The binder covers a patch of helices and loops on a DUF255 domain-containing protein from Flavobacteriales. This surface includes a polar stretch of serine, glutamine and threonine, an acidic helix end leading into a tryptophan-bearing loop, and a group of hydrophobic side chains beside a lysine.

The target sequence is: MRACVAWIVLLWALFGAQPATAQHDVDLEQWRAWYREAAASQTGSVMVGHMASDCGTCEGHPLSHGFLAVSNLMVADELWNPLEKIEIFNAWQPVLESAVAALPEHPDLALLRLGVQTHVPSILNYSNNTRADRLLVERALAQGHWSTDRIHAAFVRDFLMYLKSL

The binder is a nanobody, and it starts as: QVQLQESGGGSVQAGGSLRLSCVASGSSISSYIMDWYRQAPGKQRELVAGISRAGRLKYGDFVKGRFTISRDNAKNTVYLQMDSLKPEDTAVYYCAARVGRLLGDDEAYWGHGTQVTVSS

Structure prediction before any mutation:
């Protein structure tokens, strides 16, 4: 996989060296915005297009791999053929799990996996992490992880309230 | 809860064209994957065309480029343009609105149907 973030960094390199954390935070807010749009409108294919143009087939960053994986999993929601949906799930569920395994305490990845696991049918046997991921997301929200991204913090609160209504 | 009303059906000779409309009320179609299905007497209902919220398209194999689905979210309407009609296309055509799930049950709302009759 290729390093997606490198193209964004190239656009900003004209202003001197930027810390990787600061550049990563800017990309993350954009990825969150695309995820929110895709989740609200079931437009996973649009999000895939955005992620692909932003970084291509990403190398090296588990966070971007997690967003790419979820965007592809959301494409399955747009389809009609169950076999095509299963093919997408089998291709991209392991990518999401690999991203989480690389950054197991990252609240943005926990949120992504929680979203997938709460919406797949139980026969796919992919719901084992919902309690742990939910607790991690709740703690992160309370500790201000999303405090500088207020739109995403509101989205997370709304999602957690939705889960309580189930 | 969305309610769907089809119109534009009727009788046409083979080779002719019809344009079906499905007007939604109660909810915006921007929230749904919109499908057209058809059912001939004694046959199972089959997918004619579908359009996702992102614009992804699906057509039944029998369509072979003859039909075009489109949606106009501002008018809360989905269309089916049917060209080069054949007698085999004679059926009741249904509009459906559904919420897609990753391998879960889709919720679907159905219109009442509109008759299309293609005579030789």
């Amino acid at each position: 996989m290729r390093a997606c973030v490198a193209w964004i960094v190239l656009l900003w390199a004209l202003f001197g060296a930027q810390p990787a954390t600061a550049q990563h935070d800017v990309d993350l807010e954009q990825w969150r915005a695309w995820y929110r749009e895709a989740a609200a409108s079931q437009t996973g294919s649009v999000m895939v297009g955005h992620m692909a143009s932003d970084c291509g087939t990403c190398e090296g960053h588990p966070l971007s791999h997690g967003f790419l994986a979820v965007s592809n999993l959301m494409v399955a929601d747009e389809l009609w053929n169950p076999l095509e949906k299963i093919e997408i799930f089998n291709a991209w569920q392991p990518v999401l799990e690999s991203a989480v395994a690389a950054l197991p305490e990252h609240p943005d990845l926990a949120l992504l996996r929680l979203g997938v696991q709460t919406h797949v049918p139980s026969i796919l046997n992919y719901s084992n992490n919902t309690r742990a991921d939910r607790l991690l997301v709740e703690r992160a929200l309370a500790q201000g992880h999303w405090s500088t991204d207020r739109i995403h913090a509101a989205f997370v609160r709304d999602f957690l309230m939705y889960l309580k209504s189930l | 809860q969305v309610q769907l009303q089809e119109s534009g059906g009727g009788s046409v000779q083979a080779g002719g064209s019809l344009r079906l409309s499905c007007v939604a009320s109660g909810s915006s179609i921007s929230s749904y994957i919109m499908d057209w299905y058809r059912q001939a007497p004694g046959k199972q209902r089959e997918l004619v065309a579908g359009i996702s919220r992102a614009g992804r398209l699906k057509y039944g194999d029998f369509v072979k480029g003859r039909f075009t689905i489109s949606r106009d979210n501002a008018k809360n309407t989905v269309y089916l343009q049917m060209d080069s009609l054949k007698p085999e296309d004679t059926a009741v055509y249904y509009c459906a609105a559904r919420v897609g799930r990753l391998l879960g049950d889709d919720e679907a709302y159905w219109g009442h149907g509109t008759q299309v009759t293609v005579s030789s």

Residues are numbered sequentially along each chain, not by an antibody scheme, and every substitution is made in the binder. All structures and outcomes here are computed, and none is measured.

In the first trial, L103E, predicted binding to the target is lower than for the starting design. The binder's L103, in CDR3, lies against target P82, K85, I86, P121 and L124, whereas the glutamate variant cannot be placed reliably. A charge is probably costly to bury among these mostly nonpolar neighbours, and leucine stays.

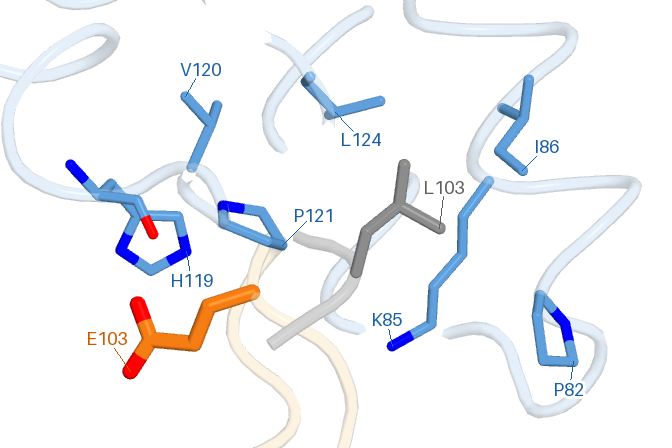
L103E is shown with target K85, I86, P121 and L124, with the old side chain gray, the new one orange and target residues blue. Dashes in these pictures mark polar contacts in a single prediction; only those that persist from model to model count as bonds in the text.

Summed up in a word, the prediction for D35S is worse. The binder's D35, in CDR1, forms a hydrogen bond with target W80. The variant's binding geometry is uncertain, but serine may be too short to reach the indole NH. Aspartate is kept.

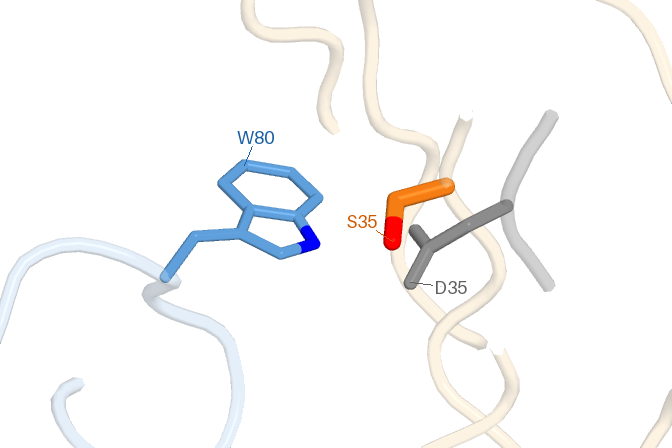
D35S is shown beside target W80.

When R56I goes into CDR2, predicted affinity rises. Arginine forms a salt bridge with target E78 and rests against L79 and W80, while isoleucine fits against target S45, E78 and L79. The binder's S52 also stops packing against E78. A compact nonpolar group apparently serves better here than an ion pair, whose partners must shed water to meet. This variant becomes the current lead.

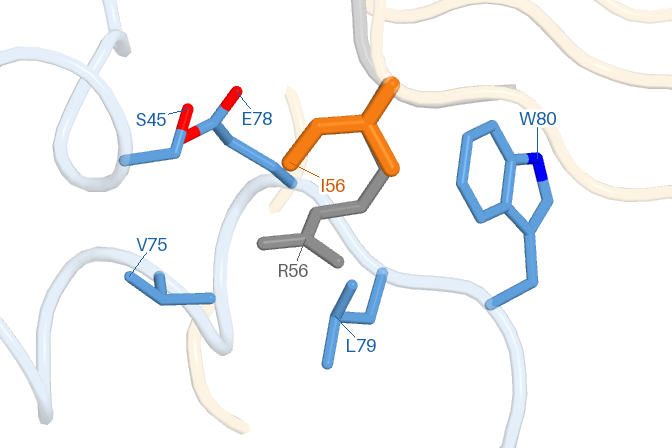
R56I is shown among target S45, E78, L79 and W80.

Modelling suggests that A54N and L102Y together greatly hinder recognition. In the current lead, A54 of CDR2 touches target T43, while L102 of CDR3 makes a backbone hydrogen bond to target D77 and nestles against F89 and V120. No dependable complex emerges for the variant. Either larger side chain could crowd its site, so neither can be singled out, and both are dropped.

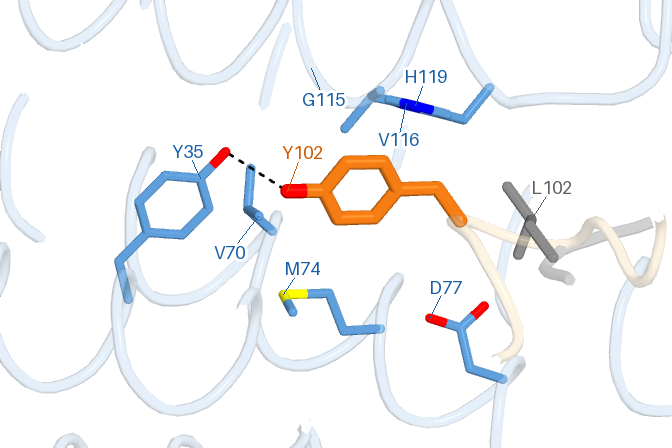
L102Y is shown with target M74, D77, V116 and H119.

Adding S52N and K58H to CDR2 should make binding weaker. The binder's S52 hydrogen-bonds to target E78, and its K58 lies against target W80. The variant's position on the target is unresolved, and this trial cannot separate the two effects. The pair is set aside.

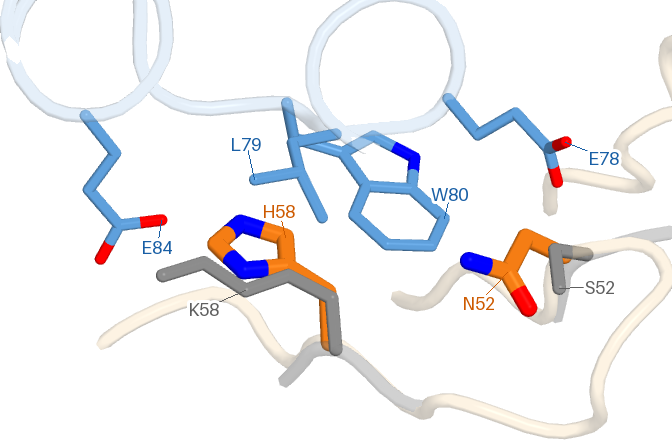
S52N and K58H are shown with target E78, L79 and W80.

For R53Q, in CDR2, computed binding is higher. Both residues hydrogen-bond to the backbone of target S41, but glutamine trades arginine's packing against S41 and Q42 for a hydrogen bond to Q42. A neutral amide, able to donate and accept, seems well matched to this uncharged polar stretch. R53Q joins the current lead.

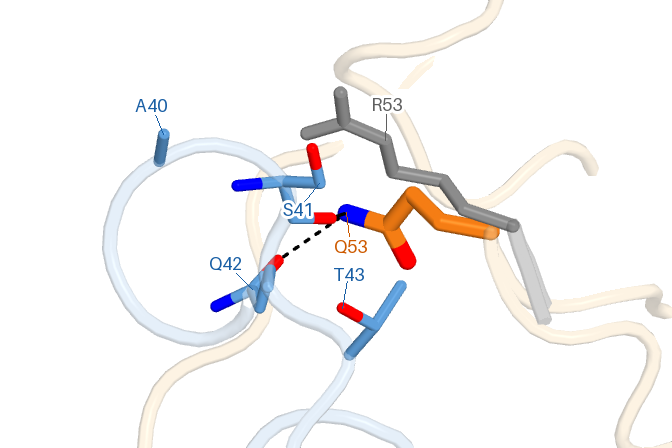
R53Q is shown with target S41, Q42 and T43.

The predicted verdict on G100Q is far worse. The binder's G100, in CDR3, makes a backbone hydrogen bond to target Q42, and the variant has no trustworthy bound arrangement. So close an approach of the main chain may leave no room for a long side chain. Glycine remains.

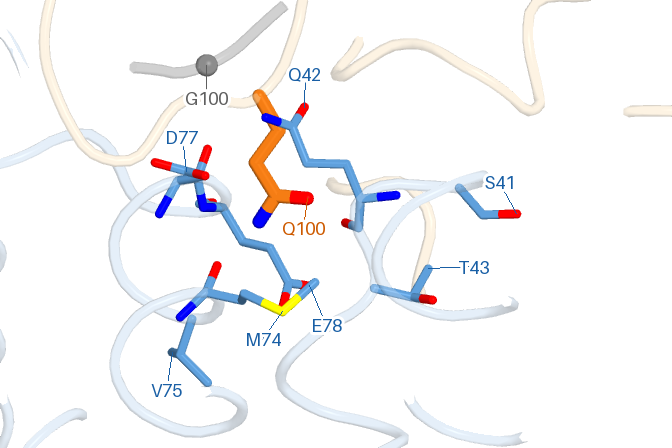
The G100Q variant is laid onto the earlier design's pose, with target Q42, T43, D77 and E78.

When A54G goes into the binder, modelled affinity rises. Alanine's contact with target T43 gives way to a backbone hydrogen bond to target E78, and the binder's S52 and I56 gain packing against E78 and W80, respectively. Two hydrogen bonds are lost, from binder Q53 to target S41 and from binder L102 to target D77. Removing the methyl group plausibly lets CDR2 settle more snugly, and the substitution is carried forward.

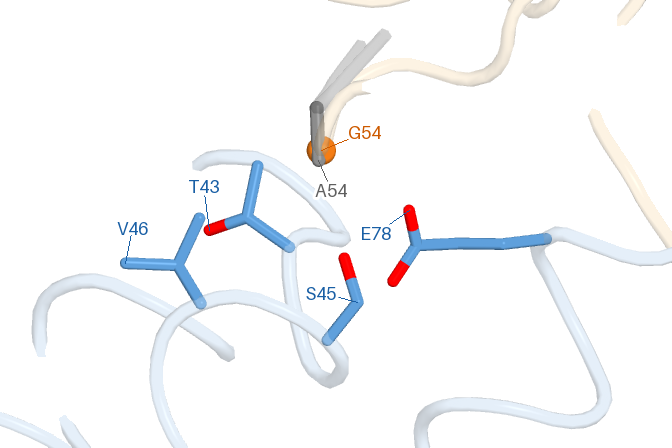
A54G is shown with target T43, S45, V46 and E78.

The model suggests that S31D has little effect on recognition. Serine at this CDR1 position only grazes target Q42, and aspartate finds no lasting partner, although binder L102 regains its backbone bond to target D77. The site appears peripheral, and the current lead is unchanged.

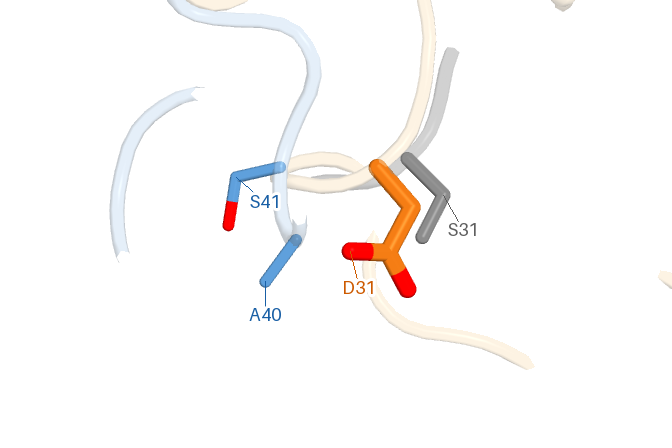
S31D is shown with target A40 and S41.

Adding I29V and V99I should make binding tighter. Position 29, in CDR1, has no persistent target contact with either residue, and position 99, in CDR3, just brushes target Q42 before and after. The backbone bond from binder L102 to target D77 returns, but it also does so with S31D, without benefit. The contacts therefore leave the gain unexplained, and the substitutions enter the current lead as a pair.

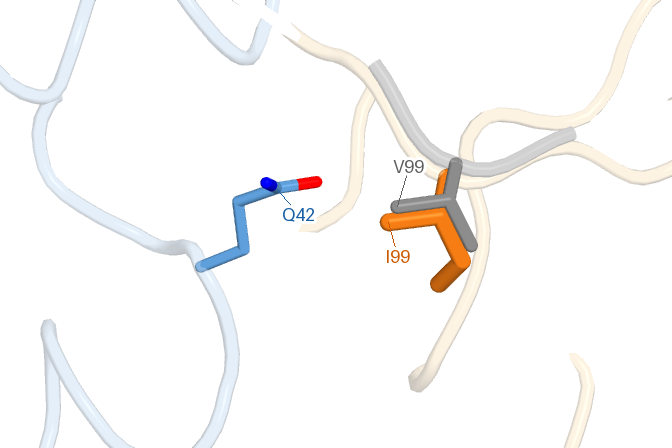
V99I is shown beside target Q42.

For K58H alone, predicted binding is steady. Histidine lies against target W80 as lysine does, and lysine is retained. This points to S52N as the likelier cause of the earlier paired loss, although the binder has changed in between.

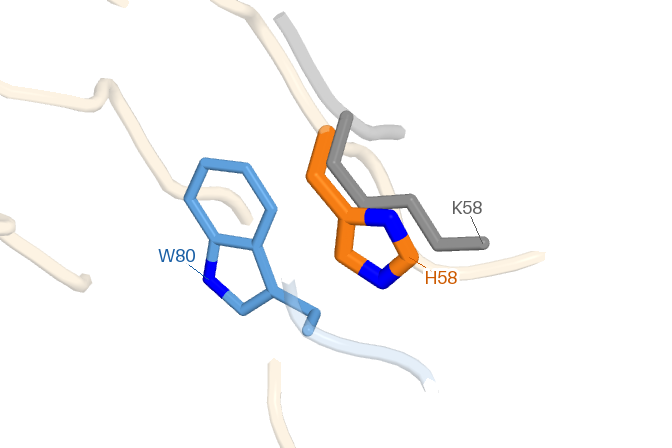
K58H is shown beside target W80.

In brief, the forecast for I56Q is much worse. Glutamine touches the same target residues as isoleucine, S45, E78, L79 and W80, and a close approach of like charges between binder R98 and target K85 even disappears. The contacts alone do not explain the loss. Since isoleucine also outperforms arginine, the site probably favors a nonpolar side chain over a partly buried polar one. Isoleucine stays.

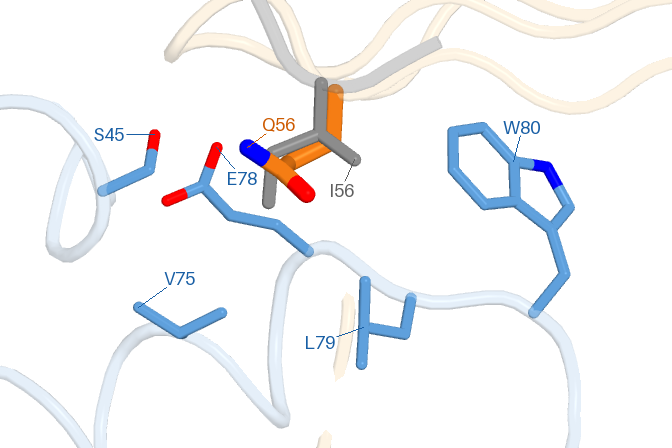
I56Q is shown among target S45, E78, L79 and W80.

When S52G goes into the binder, predicted affinity falls sharply. Serine both hydrogen-bonds to target E78 and packs against it, whereas glycine merely skims target W80. Binder G54 loses its backbone bond to E78 as well, suggesting that the hydroxyl helps organize CDR2 around the carboxylate. Serine is kept.

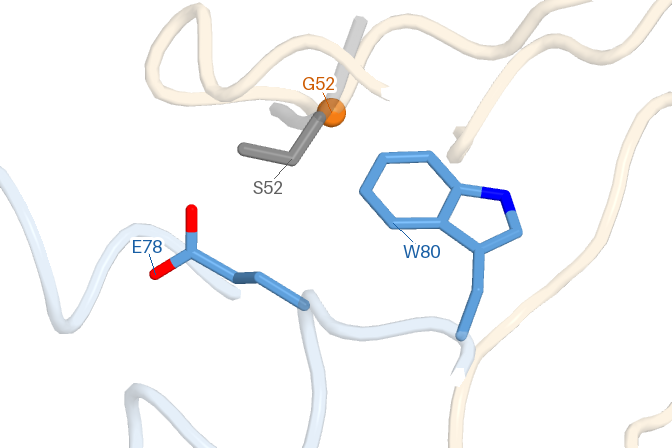
S52G is shown with target E78 and W80.

Modelling suggests that D106E leaves recognition about the same. Neither acid at this CDR3 position holds a stable contact with the target, so an extra methylene presumably matters little. The substitution is not adopted.

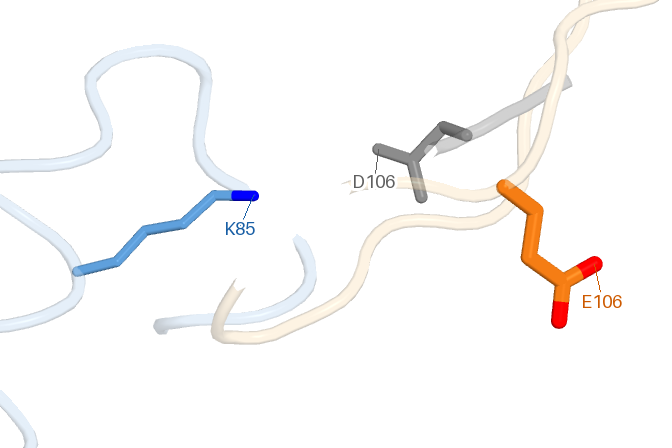
D106E is shown with target K85.

Adding G50S to CDR2 is expected to make binding far weaker. Glycine only lightly touches target W80, but with serine present, W80 loses its packing with binder I33 and I56 and its hydrogen bond to binder D35. A new hydrogen bond from binder Y37 to W80 and a salt bridge from binder D106 to target K85 do not compensate. Glycine seems to supply space for the indole ring, and it stays.

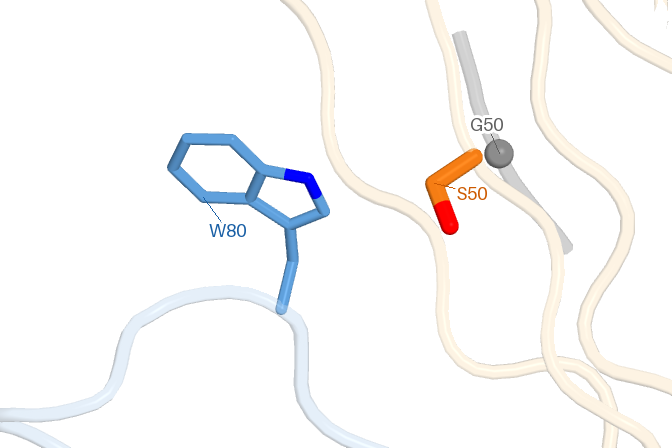
G50S is shown beside target W80.

For L103Y, computed binding is about level. Leucine contacts target I86, P121 and L124, while tyrosine keeps only P121, and binder R98 no longer sits close to target K85. Set beside the glutamate result, this suggests that the site accepts a large uncharged group more readily than an acid. The current lead retains leucine.

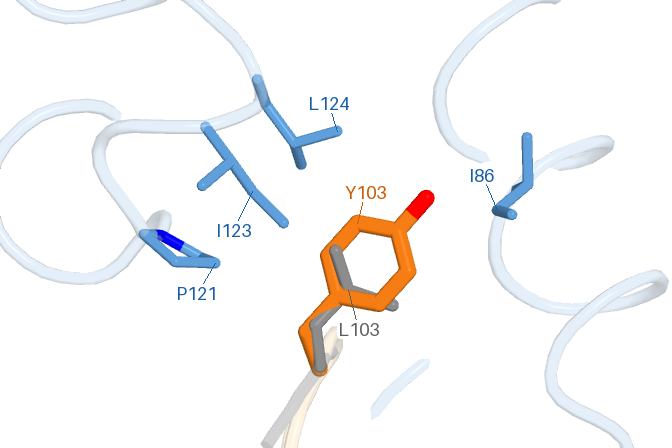
L103Y is shown with target I86, P121, I123 and L124.

Put simply, G50D is predicted to be far worse. Glycine sits at the edge of target W80, and the aspartate variant cannot be positioned with confidence. As with serine, the side chain probably intrudes on the ring's space, here adding a charge too. It is discarded.

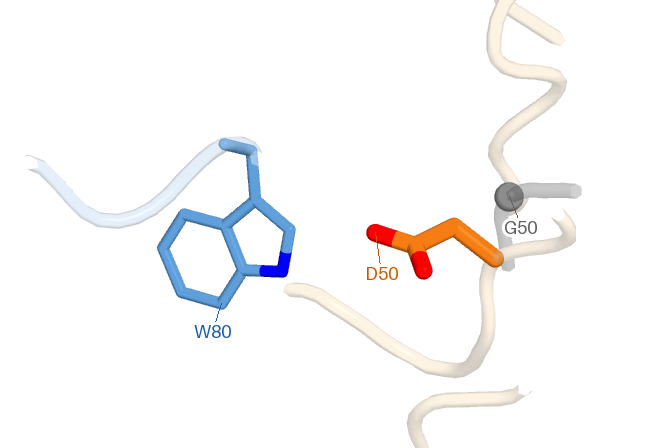
G50D is shown beside target W80.

When K58W goes into the binder, modelled affinity falls. Tryptophan still meets target W80, and the like charges of binder R98 and target K85 move apart, so the contacts offer no clear cause. The double ring may be too bulky where lysine and histidine both fit. Lysine stays.

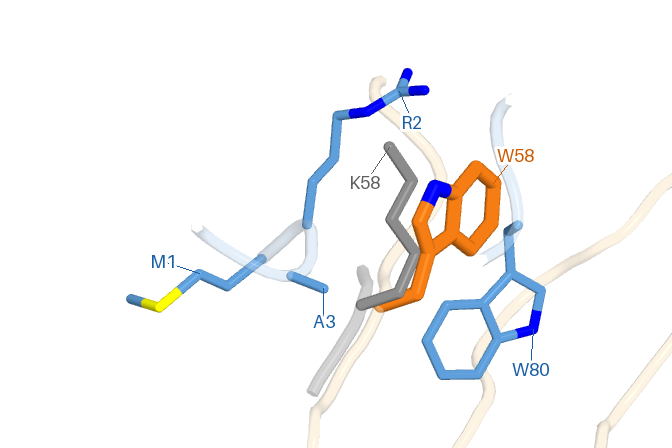
K58W is shown with target W80, M1, R2 and A3.

The best design overall carries I29V, R53Q, A54G, R56I and V99I. It is predicted to bind far better than the start, and its interface is modelled with confidence.

Its sequence is: QVQLQESGGGSVQAGGSLRLSCVASGSSVSSYIMDWYRQAPGKQRELVAGISQGGILKYGDFVKGRFTISRDNAKNTVYLQMDSLKPEDTAVYYCAARIGRLLGDDEAYWGHGTQVTVSS

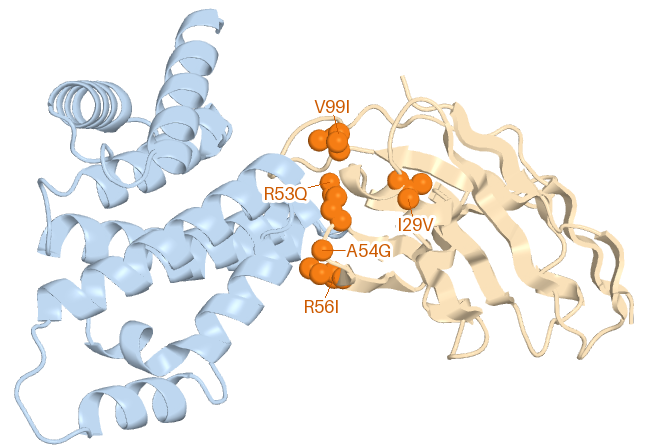
The whole final complex is shown with the target pale blue, the binder pale orange and the side chains that differ from the start as orange spheres.

The predictions favor a binder that cradles target W80 and offers hydrogen bonds to target E78. Around W80, that means nonpolar binder residues at 33, 47 and 56, aspartate at 35, lysine or histidine at 58, and glycine at 50 to leave room. Facing E78, it means serine at 52 and glycine at 54. Binder Q53 and the backbone of G100 engage target Q42, while the backbones of binder R101 and L102 bond to target K85 and D77, respectively. Binder leucines at 102 and 103 cover the target's hydrophobic I86, F89, V120, P121 and L124, with tyrosine tolerated at 103.

The same predictions argue against adding side chains at binder positions 50 and 100, removing the hydroxyl at 52, or shortening residue 35. They also disfavor a polar group at 56, an acid at 103 and tryptophan at 58.